Q: The target is a type II toxin-antitoxin system RelE/ParE family toxin from Archaea.

Target sequence: MVIVEFDSIFEKKITRIKDSSLKDKLKKQIKKIVDNPKIGKPMKHERKNTREIYIRPFRLSYAFIELEDVLVFLDFYHKDKQ

Starting antibody Fv, numbered sequentially along each chain: VH: QVQLQQSGADLVRPGASVKLSCTASGFTVSRYAMHWVKQRPEQGLEWIGRIITRKGDIKYAPKFQDKATLTADTSSNTAYLQLSSLTSEDTAVYYCGRGFLFDSWGQGTTLTVSS VL: DIVMTQSQKLMSTSVGDRVSITCKASQIVGNVVAWYQQKPGQSPKPLIYLASYRHTGVPDRFTGSGSGTDFTLTINNVQSDDLADYFCLQQYSLPYTFGAGTKLELK

The two are predicted to dock like this:
Amino acid sequence: MVIVEFDSIFEKKITRIKDSSLKDKLKKQIKKIVDNPKIGKPMKHERKNTREIYIRPFRLSYAFIELEDVLVFLDFYHKDKQ
Amino acid sequence: QVQLQQSGADLVRPGASVKLSCTASGFTVSRYAMHWVKQRPEQGLEWIGRIITRKGDIKYAPKFQDKATLTADTSSNTAYLQLSSLTSEDTAVYYCGRGFLFDSWGQGTTLTVSS
Amino acid sequence: DIVMTQSQKLMSTSVGDRVSITCKASQIVGNVVAWYQQKPGQSPKPLIYLASYRHTGVPDRFTGSGSGTDFTLTINNVQSDDLADYFCLQQYSLPYTFGAGTKLELK
Repeated sequence: MVIVEFDSIFEKKITRIKDSSLKDKLKKQIKKIVDNPKIGKPMKHERKNTREIYIRPFRLSYAFIELEDVLVFLDFYHKDKQ
Repeated sequence: QVQLQQSGADLVRPGASVKLSCTASGFTVSRYAMHWVKQRPEQGLEWIGRIITRKGDIKYAPKFQDKATLTADTSSNTAYLQLSSLTSEDTAVYYCGRGFLFDSWGQGTTLTVSS
Repeated sequence: DIVMTQSQKLMSTSVGDRVSITCKASQIVGNVVAWYQQKPGQSPKPLIYLASYRHTGVPDRFTGSGSGTDFTLTINNVQSDDLADYFCLQQYSLPYTFGAGTKLELK
């Protein structure tokens, strides 16, 4: 049973989403990640231990802390702006 | 509003036990890891352990394995740190913290162990 | 245990300066490092987690960087309110371990 924690900036971004289709896609991807935390593409170097998943044209960034079985949802951003 | 309210300062004698409390408001203690940290001027900050009540999972730093006992009471929304066989080395400020992110800290409890 | 070394115990600075506080891990810890500010008589205040993510309410003049073993907290445009002790923490491996701290004071 994975513990889920949220970055405060991430929480603000997702509450400002107006597009219901995008909200639904985001919810589905979060559920998938909770069910299988390693499905996101692992990051390298300075972002080691973080993973990203595409929700085109956006990316959902998260960390999976395997030692503690903790997911931290970090950011949701447009690929061209990050 | 997330807050962690710790029990007041305590003065105890060597050999006794003490139970320090950390009461949460604005969230449920069973849904987060609750951490305890010891602070002394010369030794700095030391992680004691954490309890995840929902998972029944408790971890201690090896140094505190035989000194500390972590518990929680979901009905009172309170985490506890029990310290046994107190010595002068246990004189410190003790903090509780919420979650892996440590995004909320209690105000600290000063424990003085004195003969 | 992983040792977190803050080689500077005391740093003197002036208001408006840029200060970099370093922390070195004895082993690779990925990016699982946090930074805390503490003023006398207060609990630690969270600044940075996962090496570079700011906690809510932390001014953007505080930045964290690094990965692996070498980590830096940078304070741009130092304010008098920033004079405090600063601690790093690794959460990569149990037991979690803190650095000994760096005190930031005015010249």

A: Every structure and outcome here is a model's prediction of the interface, and none is a laboratory measurement.

Q: Light-chain N31, in CDR-L1, hydrogen-bonds to target N49. What does the swap N31->D do?

A: Predicted binding is about the same, so the parent sequence, the best design so far, stays as it is. D31 also hydrogen-bonds to target N49. Aspartate is close to asparagine in shape and can still accept a hydrogen bond, which may be all this contact requires.

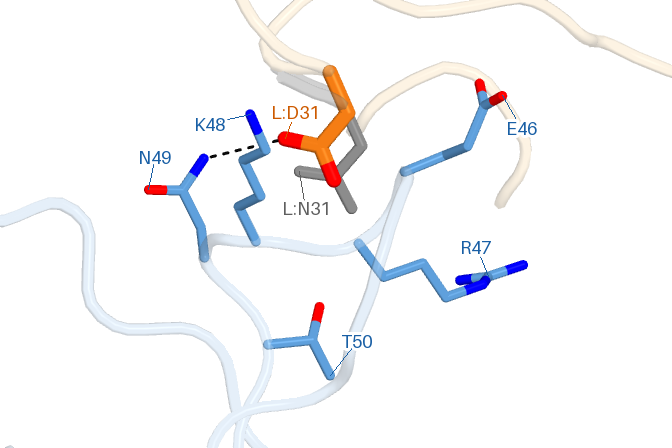
Light-chain N31->D near target E46, R47, K48, N49 and T50, with the old side chain in gray, the new one in orange and target residues in blue. Only one of the repeated predictions is pictured each time, with dashes for its possible hydrogen bonds; the text follows the consensus of the predictions, so the two can differ.

Q: Heavy-chain A33, in CDR-H1, has no consistent contact with the target. What happens with A33->F?

A: The result is a better predicted binder and becomes the parent sequence. F33 lies against target I3, E68 and V70. Elsewhere, heavy-chain K55 comes to rest on target M1 and light-chain N31 on target N49, while heavy-chain Y32 leaves target E5. The larger nonpolar side chain probably fills space that alanine leaves empty.

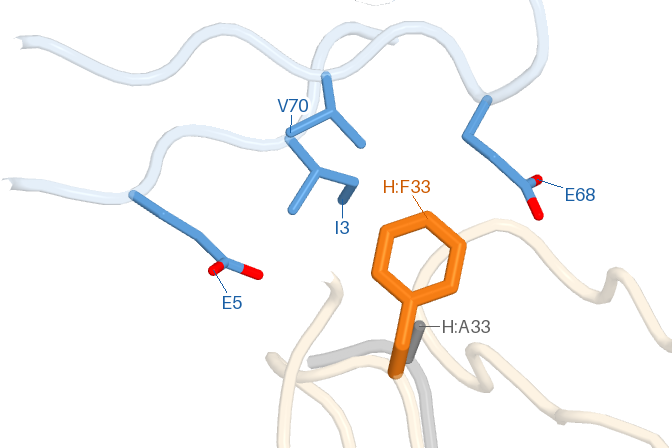
Heavy-chain A33->F with target I3, E5, E68 and V70.

Q: With heavy-chain F33 in place, light-chain N31 both hydrogen-bonds to target N49 and presses against it. How does N31->D fare in this setting?

A: It is no more or less likely to bind, by the model, and the swap is not kept. D31 holds the hydrogen bond without the close packing, which suggests that the packing adds little.

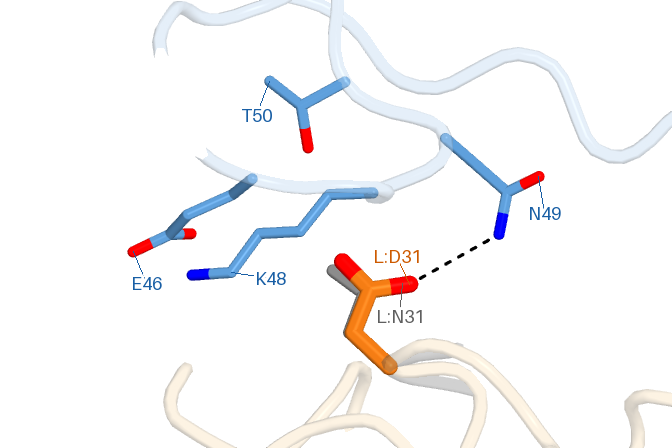
Light-chain N31->D beside target E46, K48, N49 and T50.

Q: Heavy-chain I52, in CDR-H2, rests against target I3. What comes of I52->L?

A: This gives a poorer predicted binder, so I52 stays. L52 only grazes target I3, and the antibody shifts on the target. Heavy-chain Y32 now meets target E5 and hydrogen-bonds to E11, and the backbone of heavy-chain F33 bonds to target E5. However, heavy-chain F33 loses target E68, and heavy-chain R54 and K55 lose their packing and backbone hydrogen bond, respectively, at target M1.

Leucine and isoleucine are the same size but branch at different carbons. Isoleucine's shape seems to seat this loop better against the target's N-terminus.

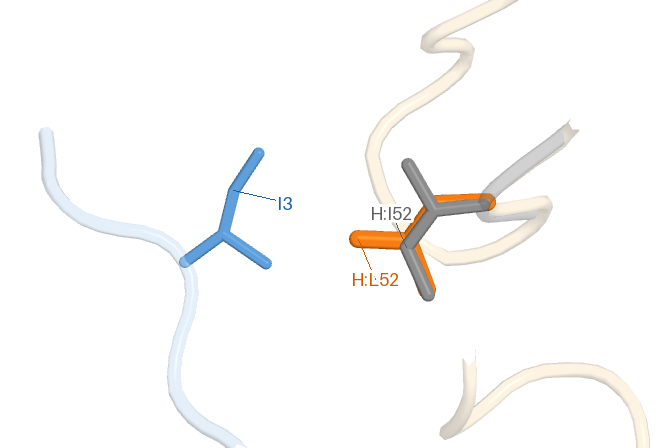
Heavy-chain I52->L with target I3, the old binder overlaid on the new pose.

Q: Heavy-chain R31, in CDR-H1, just brushes target I3. What about R31->S?

A: The prediction hardly moves, and the parent sequence keeps R31. Serine is just as marginally in touch with target I3. Neither arginine's length nor its charge appears to matter much at this edge of the interface.

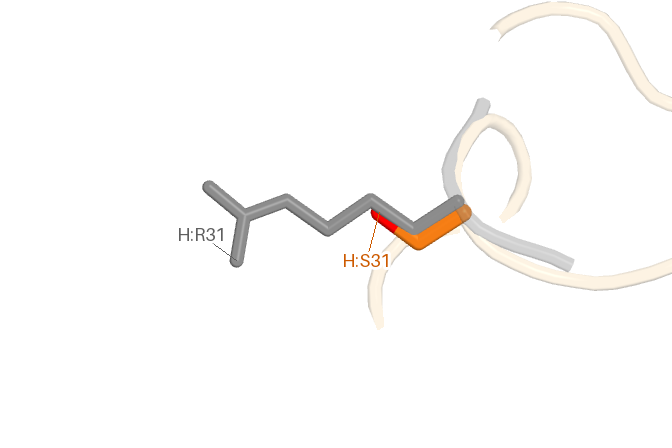
Heavy-chain R31->S, with no target residue near enough to be drawn.

Q: Heavy-chain F33 lies against target I3, E68 and V70. What is the effect of F33->L?

A: By the model, this design is more likely to bind, and L33 enters the parent sequence. Leucine packs only against target E68. Heavy-chain R54 gains a hydrogen bond to the backbone of target V2, while light-chain N31 stops pressing on target N49.

The reduced contact at position 33 does not itself explain the gain. Possibly leucine fills enough of the space while letting the neighboring loop settle better than a rigid ring does.

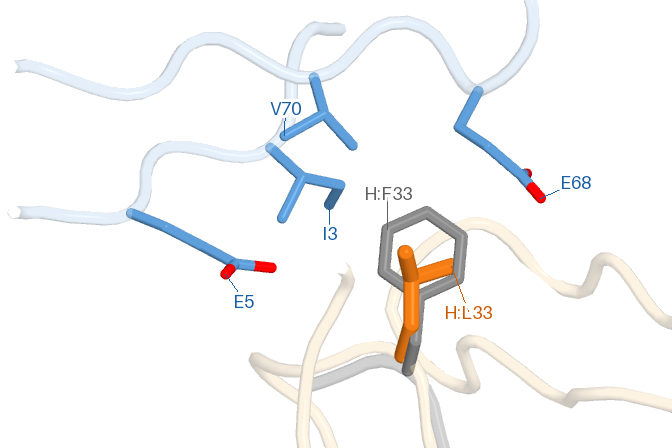
Heavy-chain F33->L among target I3, E5, E68 and V70.

Q: Light-chain Y53, in CDR-L2, hydrogen-bonds to target R47 and leans on L74. How does Y53->N turn out?

A: The design is less likely to bind, by the model, and the swap is dropped. N53 has no bond to target R47 and scarcely reaches L74. Heavy-chain R54 also loses its bond to the backbone of target V2. Asparagine is probably too short to cover the nonpolar leucine or reach a polar partner.

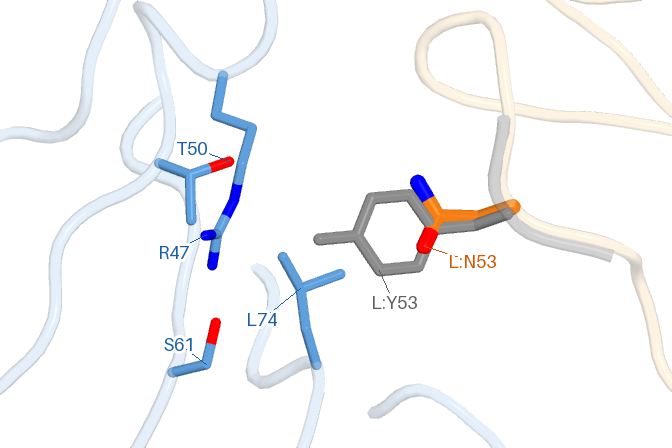
Light-chain Y53->N with target R47, T50, S61 and L74.

Q: Heavy-chain L33 sits against target E68. What does the trial of L33->V show?

A: Valine makes a far poorer predicted binder, so leucine remains. The packing against target E68 disappears. The backbone of V33 hydrogen-bonds to target E5, while the backbone of heavy-chain L101 loses its bond to that residue, and light-chain L94 comes away from target L67. Valine is shorter and branches next to the backbone, so it may fail to span the gap and unsettle the surrounding contacts.

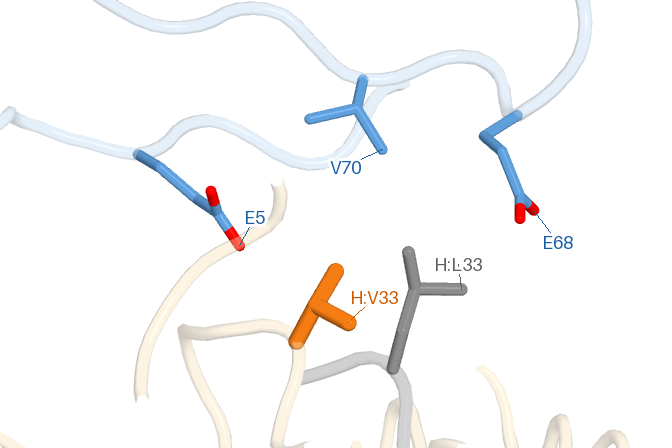
Heavy-chain L33->V near target E5, E68 and V70.

Q: Light-chain Y49, a framework residue, hydrogen-bonds to target D7 and touches L74. What follows from Y49->G?

A: It is about as good a predicted binder as the parent sequence, which stays unchanged. G49 makes no lasting contact, and the pose moves. Heavy-chain Y32 bonds to the backbone of target F6, while heavy-chain L33 meets target V70 and bonds through its backbone to E5.

Hydrogen bonds are lost between heavy-chain R54 and the target V2 backbone, between the heavy-chain L101 backbone and target E5, and between light-chain N31 and target N49. The gains may offset the losses, so this does not show that tyrosine is idle in the original pose.

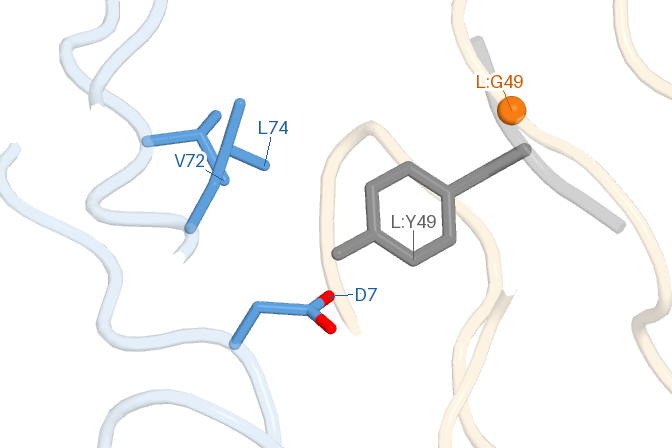
Light-chain Y49->G with target D7, V72 and L74.

Q: Heavy-chain R50, in CDR-H2, forms a salt bridge with target E68. How does R50->N compare?

A: The two are about equally likely to bind, by the model, and R50 is retained. N50 hydrogen-bonds to target E68, and heavy-chain K59 forms a new salt bridge with the same glutamate. The carboxylate still has a hydrogen-bond donor and a positive charge nearby, which plausibly makes up for the arginine.

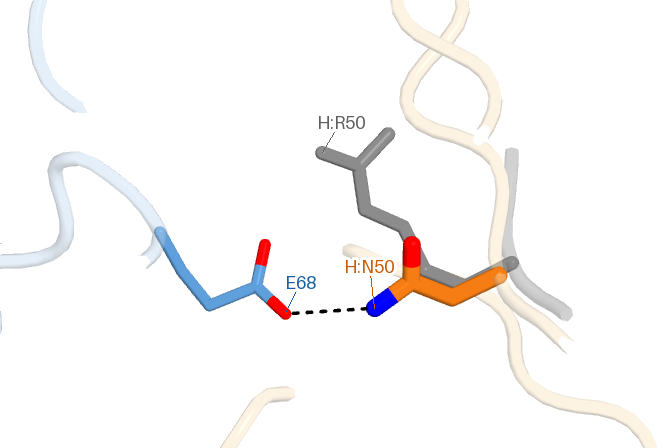
Heavy-chain R50->N beside target E68.

Q: Heavy-chain L101, in CDR-H3, contacts target V72 and hydrogen-bonds through its backbone to E5. What does L101->D bring?

A: The outcome is a poorer predicted binder, and the parent sequence keeps L101. Both contacts go, and D101 sits close to the like-charged target E5. Repulsion between the carboxylates and the loss of nonpolar cover for target V72 probably both contribute.

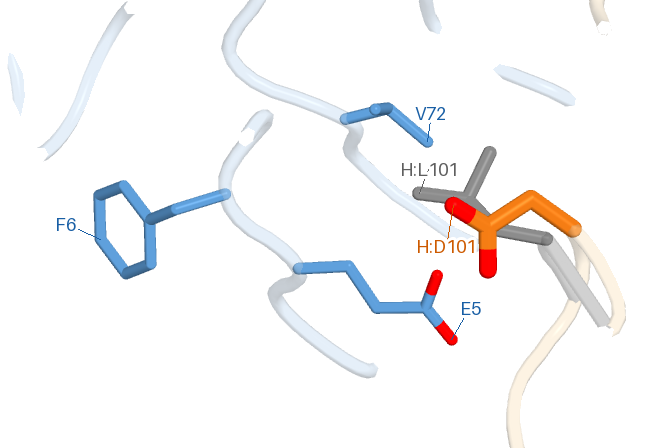
Heavy-chain L101->D with target E5, F6 and V72.

Q: Heavy-chain R54, in CDR-H2, rests on target M1 and hydrogen-bonds to the backbone of V2. And with R54->I?

A: Predicted binding is essentially level, so the swap is not carried forward. I54 still rests on target M1, but its side chain cannot hydrogen-bond. The bond to target V2 therefore looks dispensable, and is unlikely on its own to explain the earlier outcomes in which it came or went.

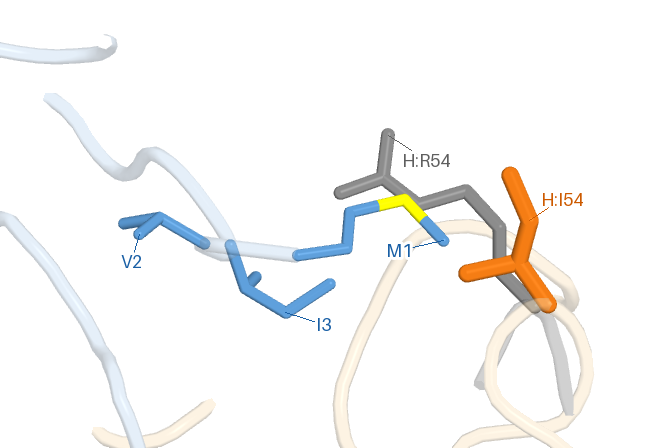
Heavy-chain R54->I next to target M1, V2 and I3.

Q: Back at light-chain Y53, with its bond to target R47 and its contact with L74, what does Y53->R do?

A: The model finds it about as likely to bind, and tyrosine stays. R53 gives up target R47, but forms a salt bridge with D7, packs against L74 and hydrogen-bonds to the L74 backbone. Heavy-chain R54 loses its bond to target V2. Unlike asparagine, both arginine and tyrosine can lie along the leucine and still reach a polar partner, which may be why either serves.

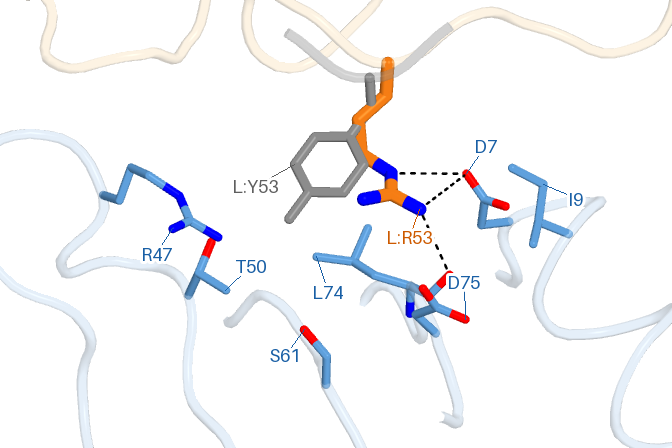
Light-chain Y53->R with target D7, I9, R47, T50, S61, L74 and D75.

Q: Heavy-chain R50 still pairs with target E68. What happens with R50->V?

A: This design is much less likely to bind, by the model, and it is set aside. V50 hardly touches target E68, and no replacement salt bridge appears. Arginine and asparagine each give the glutamate a polar partner, whereas valine probably leaves its charge poorly satisfied within the interface.

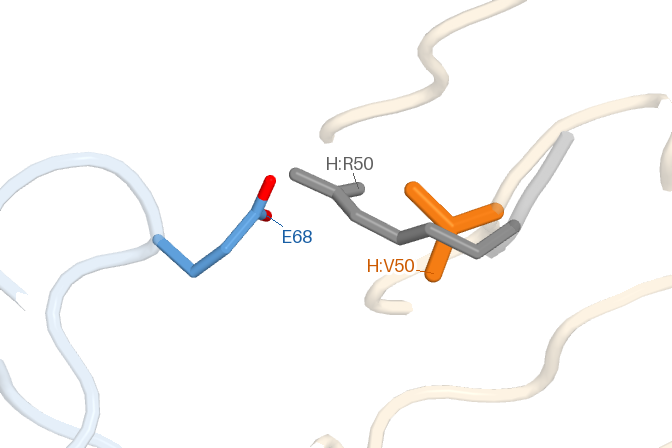
Heavy-chain R50->V and target E68.

Q: Heavy-chain L33 packs against target E68. How does L33->Y fare?

A: Tyrosine yields a poorer predicted binder, so L33 stays. Y33 lies against target I3, E68 and V70 and hydrogen-bonds to the E68 backbone, while light-chain L94 loses touch with target L67. Like phenylalanine, it touches more of the target than leucine does yet fares worse. A ring may be somewhat too bulky here, though the contacts do not settle the reason.

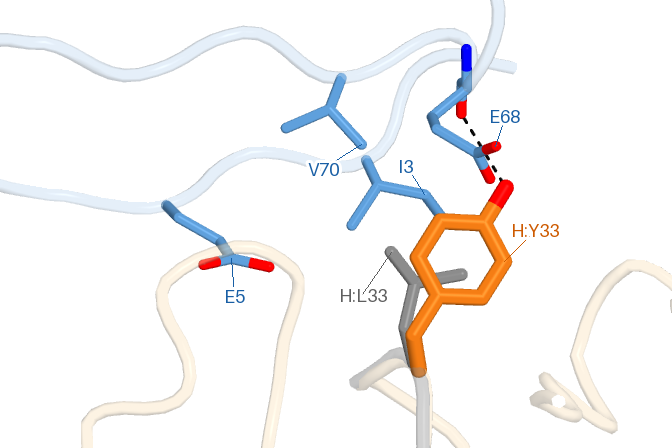
Heavy-chain L33->Y among target I3, E5, E68 and V70.

Q: Which design is best overall?

A: It is the parent sequence with heavy-chain A33->L, reached by way of phenylalanine. With that single difference from the start, it is a far better predicted binder, and the model is confident in its interface.

Final sequence: VH: QVQLQQSGADLVRPGASVKLSCTASGFTVSRYLMHWVKQRPEQGLEWIGRIITRKGDIKYAPKFQDKATLTADTSSNTAYLQLSSLTSEDTAVYYCGRGFLFDSWGQGTTLTVSS VL: DIVMTQSQKLMSTSVGDRVSITCKASQIVGNVVAWYQQKPGQSPKPLIYLASYRHTGVPDRFTGSGSGTDFTLTINNVQSDDLADYFCLQQYSLPYTFGAGTKLELK

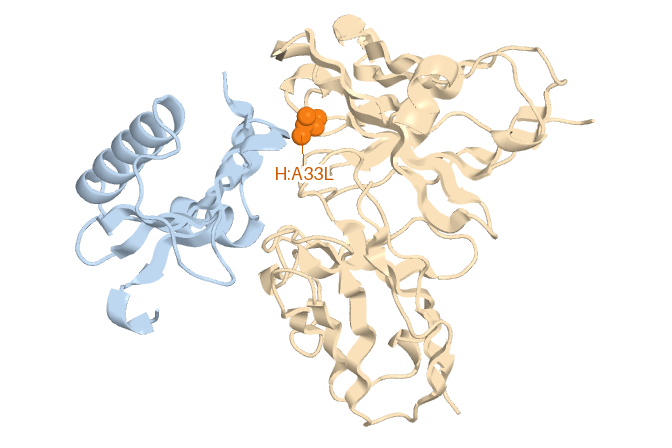
The whole final complex, with the target in pale blue, the binder in pale orange and the changed side chain, heavy-chain L33, as orange spheres.

Q: What does this target want from a binder?

A: The predictions favor close attention to target E68. Heavy-chain position 33 does best with leucine packed against it, ahead of the aromatic rings and the smaller alanine and valine. Heavy-chain position 50 needs a polar partner for it, either arginine or asparagine with heavy-chain K59 nearby. Light-chain Y96 also bonds to that glutamate, and heavy-chain F100 covers it along with target I65 and V70, though neither was varied.

Nonpolar patches on the target favor well-fitted side chains: heavy-chain I52 against target I3, heavy-chain L101 against target V72, and a long residue with a polar tip, tyrosine or arginine, at light-chain 53 against target L74. The swaps tried at heavy-chain 31 and 54 and light-chain 31 are tolerated, as is glycine at light-chain 49 with a change of pose.

The predictions argue most strongly against valine at heavy-chain 33 or 50. They also disfavor leucine at heavy-chain 52, a short side chain such as asparagine at light-chain 53, and a negative charge at heavy-chain 101 beside target E5.